Substitutions in a nanobody designed against an Activator of Hsp90 ATPase homologue domain protein

The target was the Activator of Hsp90 ATPase homologue 1/2-like C-terminal domain-containing protein from Weeksellaceae.

Target sequence: MKKLEFTIEINASAEKLWDVLWEDENYRNWTSTFIKGSYYKGELQEGNEILFLSPGEHGMFAVVEKMTPLKSMHFKHYGEVLDGVRQERTYDENAIEQYDLTETEVGTKLTVTINTEEEYITYFTNSFPRALNAIKEIAEK

Starting nanobody, numbered sequentially along the chain: QLQLVESGGGLVQAGGSMRLSCAASRNIIMYRMGWHRQAPGKQRELVAKIILETPTYADSVKGRFTISRDNTKNTVYLQMNSLKVEDTAVYYCAAKLRGGPWDYWGQGTQVTVSS

Backbone model:
């Protein structure tokens, strides 16, 4: 797997940005840049399982590896969900998706770190900047 | 469980165009969809793949072929333009999940390009 990192400076407090990232209605909004109708099921607490889903209950199952309010939300993805059913095949390597907030002079810097297979590099290199811009637009309103 | 059925192949003159379709039996949003081809006496090769909205092409077809998908119809397309005799092959629709191999294959459709 290859590690990718995306950053963006947002003129908003860490508290505002955290709400934009994880509050249900906001999450659905910015993740629509990946797949329209994206949502999650589960409580975002360290050690909990989260289902990241799209319409028809297709997506991934993951665990919250680390959660520090207003600072860090780290997921480890384990496998696919198809028609609401977790697939038995799990990913061979550590599939991470990590969101880190750092206060700056003008607001908050958001850093997103992922691991991905080489075949996904182009997709994520195009899609994460769009998602980060959507997050920024929502947070700066 | 996922079944793939190709259509749209046939005979075409060099320089012509053809569109292949691949109908899937289920929602394909989580699948990586691809077109492979096998010419007589050759190994099967990946021609194009699409991961969500992002296509990738073999050098031999770049600029001439376009892969696309319609998630509302669970269908993947291969638009083939400026066809050459060397594009003659059986074309296979294939699918895989993240981190997995190409596990799901259609029956194939013949494309024959005549000079």
């Amino acid at each position: 797997m290859k590690k990718l990192e995306f950053t963006i400076e947002i003129n908003a407090s860490a508290e505002k940005l955290w709400d934009v990232l994880w509050e249900d209605e906001n999450y659905r909004n910015w993740t629509s840049t990946f797949i329209k109708g994206s949502y999650y099921k589960g409580e975002l607490q360290e050690g909990n399982e989260i289902l990241f889903l799209s319409p028809g209950e297709h997506g991934m199952f993951a665990v919250v590896e680390k959660m520090t309010p207003l600072k860090s939300m780290h997921f480890k993805h384990y496998g696919e969900v198809l028609d609401g059913v977790r697939q038995e095949r799990t990913y061979d390597e550590n599939a991470i998706e990590q969101y880190d907030l750092t206060e700056t002079e003008v607001g908050t810097k958001l850093t997103v770190t992922i691991n991905t297979e080489e075949e996904y590099i182009t997709y994520f290199t195009n899609s994460f900047p769009r998602a980060l811009n959507a997050i920024k637009e929502i947070a700066e309103k | 469980q996922l079944q793939l059925v190709e259509s749209g192949g046939g005979l075409v003159q060099a320089g012509g165009s053809m569109r292949l379709s691949c109908a899937a039996s289920r929602n394909i949003i989580m699948y990586r969809m691809g077109w492979h081809r096998q010419a007589p006496g050759k190994q099967r090769e990946l021609v194009a793949k699409i991961i969500l909205e992002t296509p990738t092409y073999a050098d031999s077809v770049k600029g001439r072929f376009t892969i696309s998908r319609d998630n509302t119809k669970n269908t993947v397309y291969l638009q083939m333009n400026s066809l050459k005799v060397e594009d003659t092959a059986v074309y296979y629709c294939a699918a895989k999940l993240r981190g997995g191999p190409w596990d799901y294959w259609g029956q194939g459709t013949q494309v024959t390009v005549s000079s």

All complexes were computed models, and the binding outcomes were predicted from them, not measured.

1. The substitution I29T was predicted to destabilize binding. In the starting nanobody, Ile29 of CDR1 lay against Ile35 and His58 of the target. The threonine design could not be placed on the target with confidence, so its contacts were unknown. A smaller, more polar side chain probably covered this patch less well.

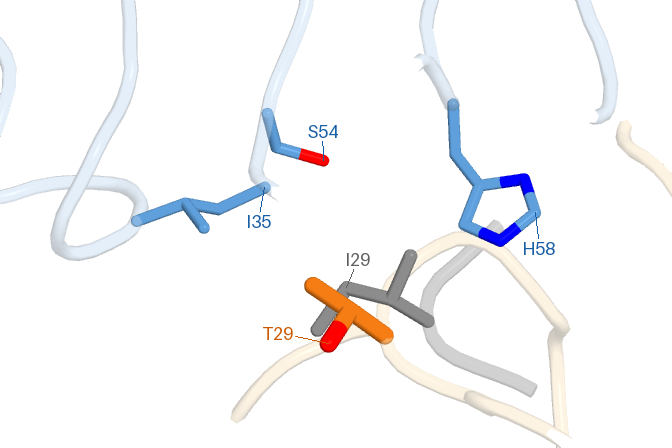
The I29T substitution, with the old side chain in gray, the new one in orange and target residues Ile35, Ser54 and His58 in blue. Each close-up shows one of several predicted models, with close polar atoms joined by dashes; some don't hold up in repeat predictions, and the text doesn't count them.

2. For the N27H design, binding was expected to be weaker than that of the starting nanobody. Asn27, also in CDR1, had rested against target His58, and no reliable complex was obtained with histidine. The bulkier ring may have fitted poorly where a compact amide had sat.

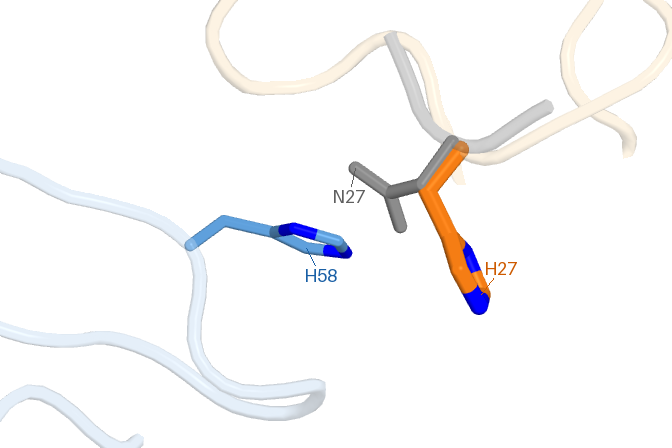
The N27H substitution beside target His58.

3. After E53L, the modelled interface was far less stable than that of the starting nanobody. Glu53 of CDR2 had leaned on target Tyr123 and formed a salt bridge with target Arg130, both helical residues. The leucine design had no dependable placement. Leucine could in principle contact a tyrosine ring but could not pair with arginine, which made the lost charge a likely cause.

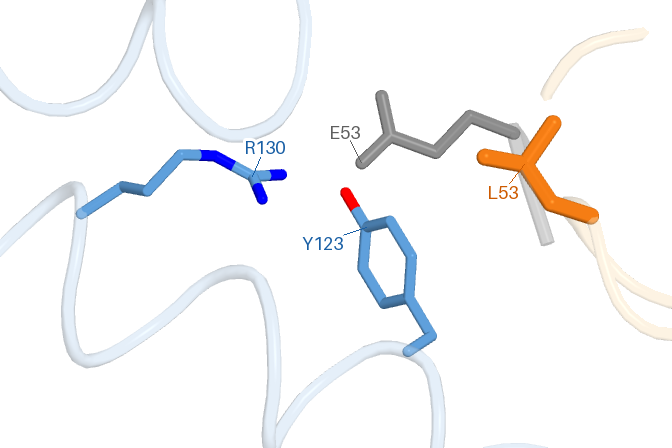
The E53L substitution with target Tyr123 and Arg130.

4. The G100R design was predicted to bind more tightly than the starting nanobody, and it was carried forward as the best design so far. Gly100 of CDR3 had only grazed target Arg89, and the new arginine made similarly slight contact with target Thr90. Elsewhere, binder Met30 gained contact with target Glu80, binder Arg32 lost its hydrogen bond and packing with target Tyr120, and binder Leu97 left target Leu82. These contacts did not clearly explain the gain, although replacing a flexible glycine may have steadied the loop.

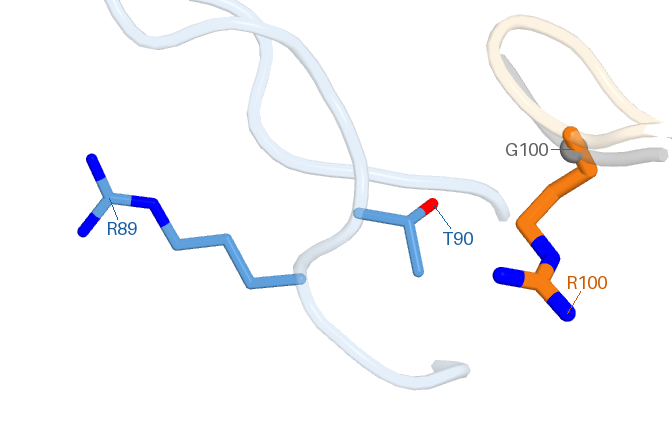
The G100R substitution near target Arg89 and Thr90.

5. When R98P was evaluated, it greatly hurt predicted binding relative to the best design so far. Arg98 of CDR3 had nestled among target Tyr91, Glu117 and Tyr120, with a salt bridge to Glu117. It had also hydrogen-bonded to the backbone of target Asn115 and, through its own backbone, to target Glu80. The proline design yielded no trustworthy complex. Proline lacks a backbone amide hydrogen and restricts the chain, so it may have distorted CDR3.

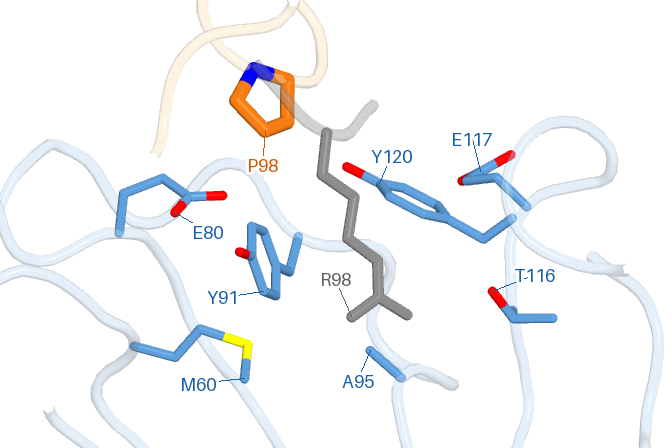
The R98P substitution among target residues including Glu80, Tyr91, Glu117 and Tyr120.

6. Given I29Q, the design was expected to fall short of the best design so far in binding. Gln29 formed a hydrogen bond with target Ser54 in place of the isoleucine's contacts with target Ile35 and His58. Binder Tyr31 gained contact with target Leu82, and binder Arg32 exchanged packing against target Glu119 for a salt bridge with Glu117. In CDR2, Leu52 shifted from target Ile35 to Tyr120, and Thr54 lost target Thr122. As with threonine, a polar side chain seemed a poor replacement for nonpolar packing at this position.

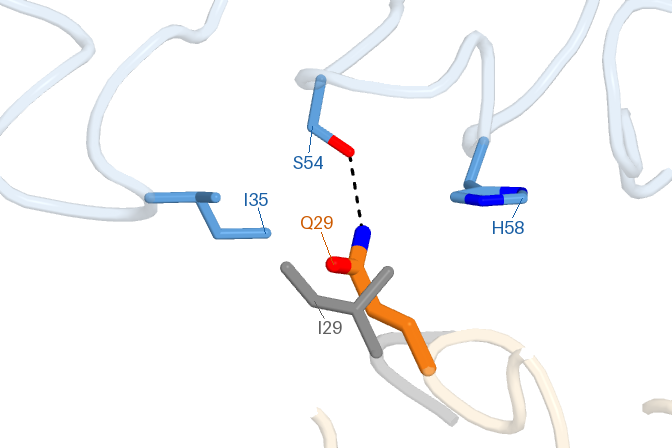
The I29Q substitution with target Ile35, Ser54 and His58.

7. The substitution R98K was predicted to be strongly destabilizing for binding compared with the best design so far. Lysine kept the positive charge, but its design could not be positioned reliably. Charge alone was apparently not enough to reproduce the fit of arginine against target Tyr91, Asn115, Glu117 and Tyr120 in this background. Without new contacts to compare, the size of the loss remained unexplained.

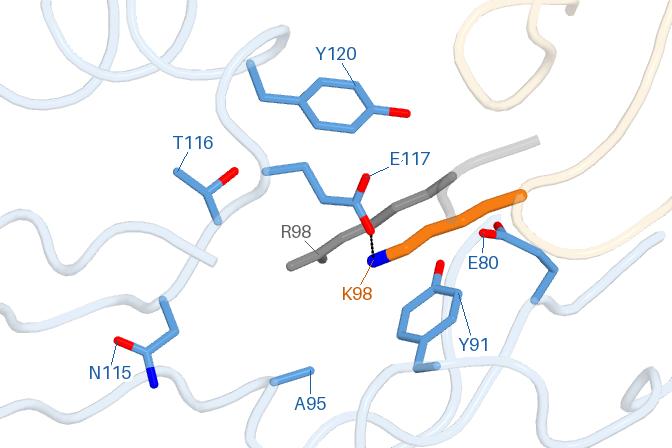
The R98K substitution among target residues including Tyr91, Asn115, Glu117 and Tyr120.

8. For the R32L design, binding was expected to be far stronger than that of the best design so far, and R32L was carried forward together with G100R. In the preceding best design, Arg32 of CDR1 had lain against target Glu119 and formed a salt bridge with it. Leucine kept the packing without the salt bridge, and binder Gly99 gained a backbone hydrogen bond to the same glutamate. Since binder Lys96 also paired with target Glu119, the charge at position 32 may have been redundant, and a shorter, neutral side chain may have let CDR3 settle closer.

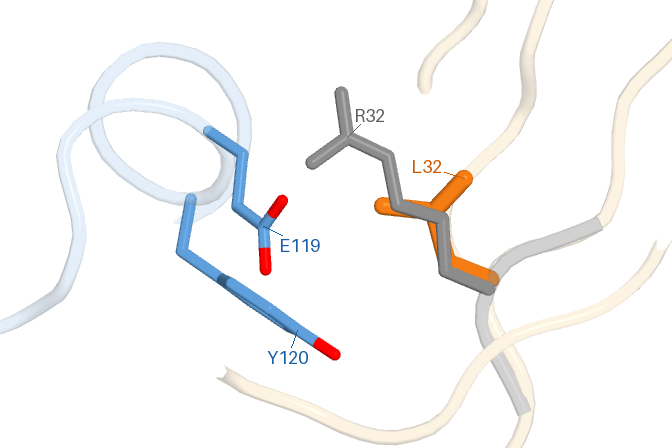
The R32L substitution beside target Glu119 and Tyr120.

9. After L32K, the modelled interface was less stable than that of the best design so far. Lys32 retained the leucine's contact with target Glu119 and restored a salt bridge to it. Both positively charged residues at this position thus fared worse than leucine despite the extra ion pair. The cost of partly burying a charge, or repulsion from binder Lys96, may have outweighed the attraction.

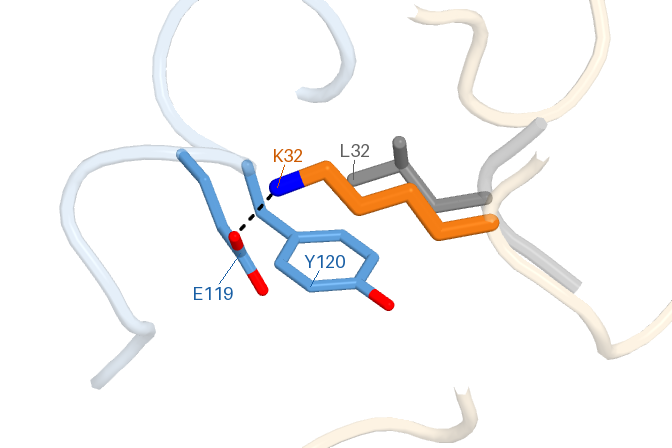
The L32K substitution beside target Glu119 and Tyr120.

10. The R98Q design was predicted to bind about as tightly as the best design so far, and Arg98 was retained. Gln98 still lay against target Tyr91 and Tyr120, but it lost the contacts with target Glu117 and the hydrogen bond to the Asn115 backbone. The salt bridge between binder Glu53 and target Arg130 also disappeared. With Leu32 in the binder, these polar contacts seemed to add little net benefit. The lysine design had carried Arg32, so the two results were not directly comparable.

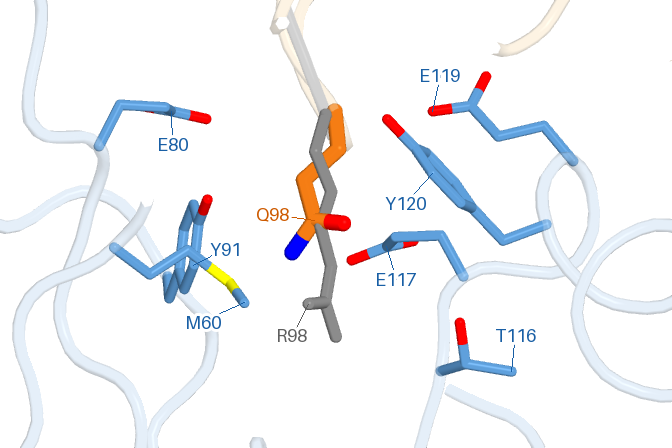
The R98Q substitution among target residues including Tyr91, Glu117 and Tyr120.

11. When K96P was evaluated, it severely hurt predicted binding relative to the best design so far. Lys96 of CDR3 had formed a salt bridge with target Glu119, and no convincing arrangement was found for the proline design. The substitution both removed a charge and constrained the backbone near the base of the loop, and either effect could have been responsible.

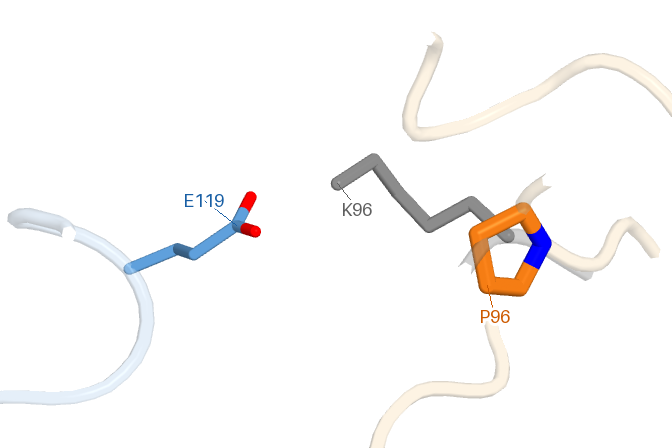
The K96P design laid onto the pose of the earlier design, with target Glu119.

12. Given R26K, the design was expected to equal the best design so far in binding, and the substitution was not kept. Arg26 of CDR1 had formed a salt bridge with Asp83 in a target loop, whereas lysine made no persistent contact. That ion pair probably contributed little, as is common where water competes for both charges.

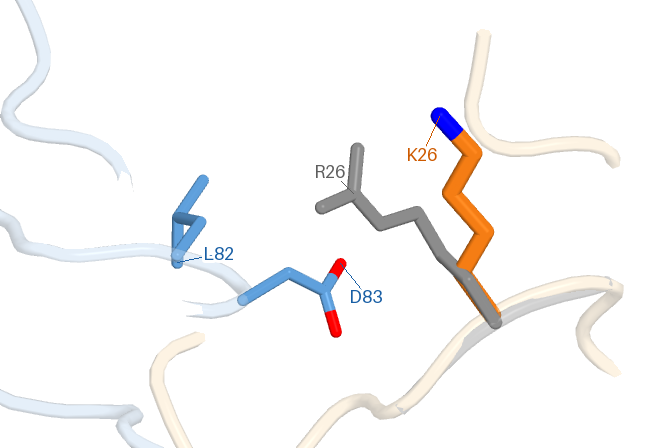
The R26K substitution near target Leu82 and Asp83.

13. The substitution T54L was predicted to be neutral for binding, leaving the best design so far unchanged. Both threonine and leucine at this CDR2 position rested on the helical target residues Thr122 and Tyr123. The threonine hydroxyl appeared dispensable, and the larger nonpolar side chain found no additional partner.

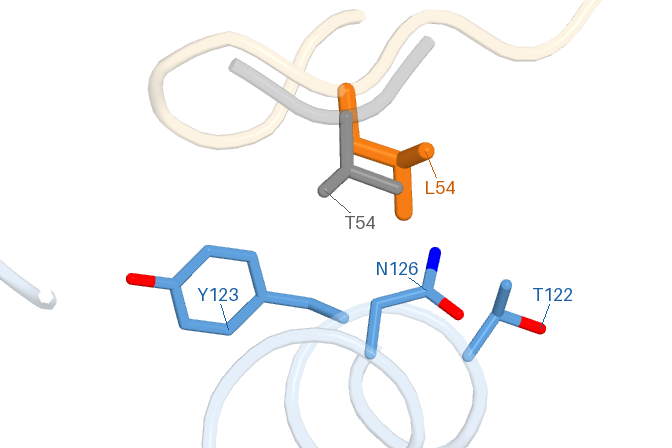
The T54L substitution with target Thr122, Tyr123 and Asn126.

14. For the L97R design, binding was expected to be weaker than that of the best design so far. Arg97 in CDR3 preserved the leucine's contact with target Glu80 and added a salt bridge with target Glu88. Its neighbour in the binder, Arg98, exchanged a hydrogen bond to the backbone of target Asn115 for one to Thr116. The contacts did not make the loss obvious, but the new ion pair may not have repaid the cost of ordering and desolvating a long, charged side chain.

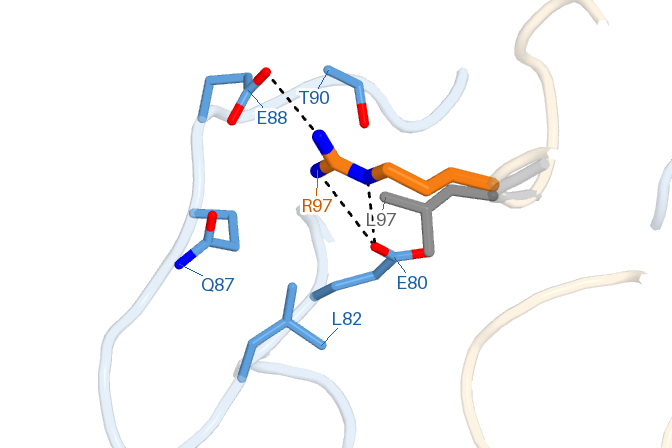
The L97R substitution among target residues including Glu80, Leu82 and Glu88.

15. After R98S, the modelled interface was about as stable as that of the best design so far, which stayed in place. Serine touched only target Tyr120, giving up the arginine's contacts with target Tyr91, Asn115 and Glu117. Together with R98Q, this suggested that a long, charged side chain was unnecessary here in designs carrying Leu32, however well connected the arginine looked.

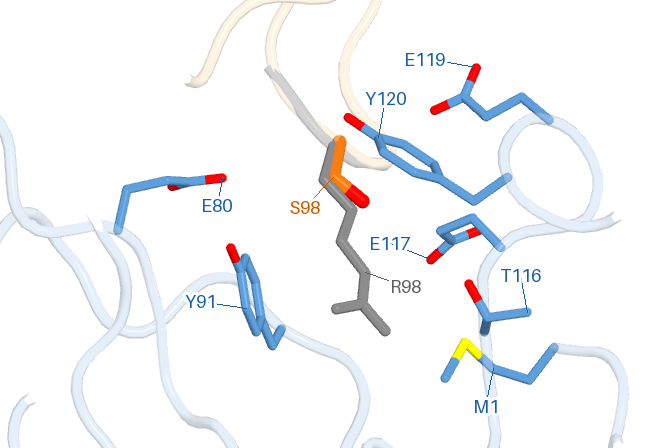
The R98S substitution among target residues including Tyr91, Glu117 and Tyr120.

16. The N27L design was predicted to bind less tightly than the best design so far. Leu27 met target His58 as asparagine had. In CDR3, Arg100 settled against target Thr90, while Gly99 lost its backbone hydrogen bond to target Glu119. That loss may have contributed, and the similar outcome with histidine suggested that the small amide of asparagine suited this part of CDR1 better than bulkier groups did.

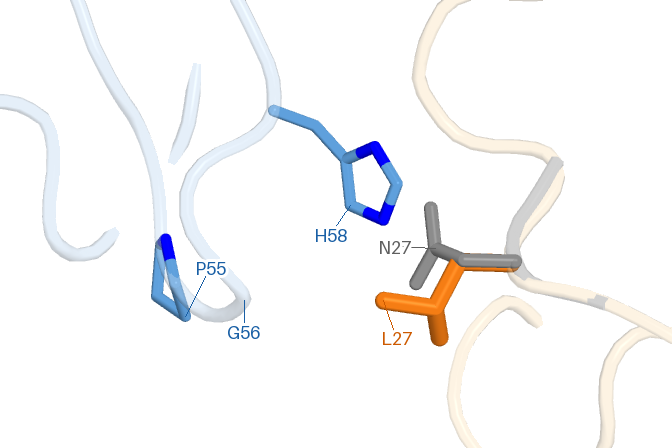
The N27L substitution with target Pro55, Gly56 and His58.

17. When Y31L was evaluated, it neither helped nor hurt predicted binding relative to the best design so far, and it was not adopted. Tyr31 of CDR1 had only brushed target Leu82, and leucine was similarly marginal at target Glu80. Binder Arg26 gained a salt bridge with target Glu80 and contact with Leu82, and binder Arg98 gained a backbone hydrogen bond to target Thr90. Meanwhile, binder Met30 lost target His58 and Leu82, and binder Leu97 lost target Glu80. These gains and losses may have cancelled out.

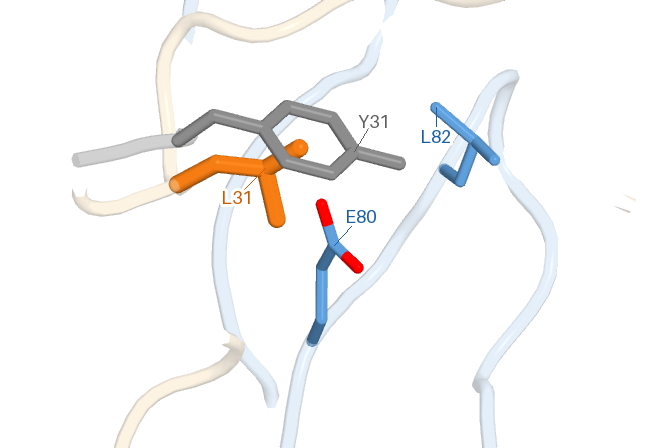
The Y31L substitution near target Glu80 and Leu82.

The best design overall carried R32L and G100R. Its interface was modelled with confidence, and it was predicted to bind far better than the starting nanobody.

Final sequence: QLQLVESGGGLVQAGGSMRLSCAASRNIIMYLMGWHRQAPGKQRELVAKIILETPTYADSVKGRFTISRDNTKNTVYLQMNSLKVEDTAVYYCAAKLRGRPWDYWGQGTQVTVSS

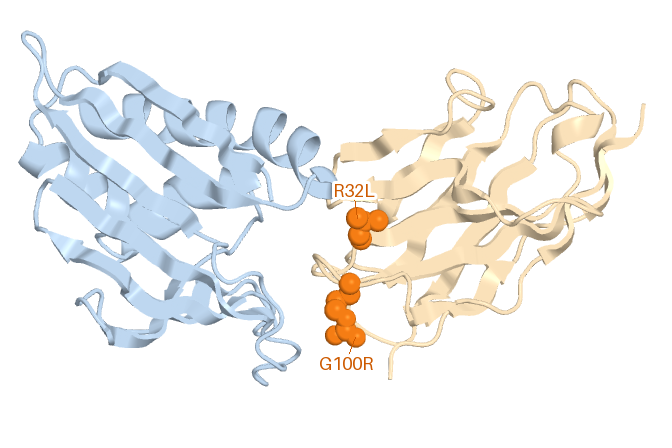
The whole final complex, with the target in pale blue, the binder in pale orange and the side chains introduced by R32L and G100R as orange spheres.

Taken together, the predictions favored a binder that engaged both the helical target surface from Glu119 to Arg130 and the loops bearing Ile35 and His58. Around target Glu119, they favored a neutral, nonpolar leucine at binder position 32, a salt bridge from Lys96 and a backbone hydrogen bond from Gly99. In CDR2, Ile51 and Leu52 covered the target's helical tyrosines, though neither was varied, and an acidic residue at position 53 was strongly preferred to leucine opposite target Arg130. Beside target His58, the preferred binder residues were a compact asparagine at position 27 and a nonpolar isoleucine at 29. In CDR3, leucine was preferred to arginine at 97, and arginine to glycine at 100 despite little direct contact.

Binder positions 26, 31 and 54 tolerated the substitutions tried, and position 98 accepted glutamine or serine alongside Leu32, although lysine had fared very poorly there alongside Arg32. The predictions disfavored proline at 96 or 98, polar residues at 29, bulkier residues at 27, and positive charge at 32 or 97, even where that charge formed a salt bridge with the target.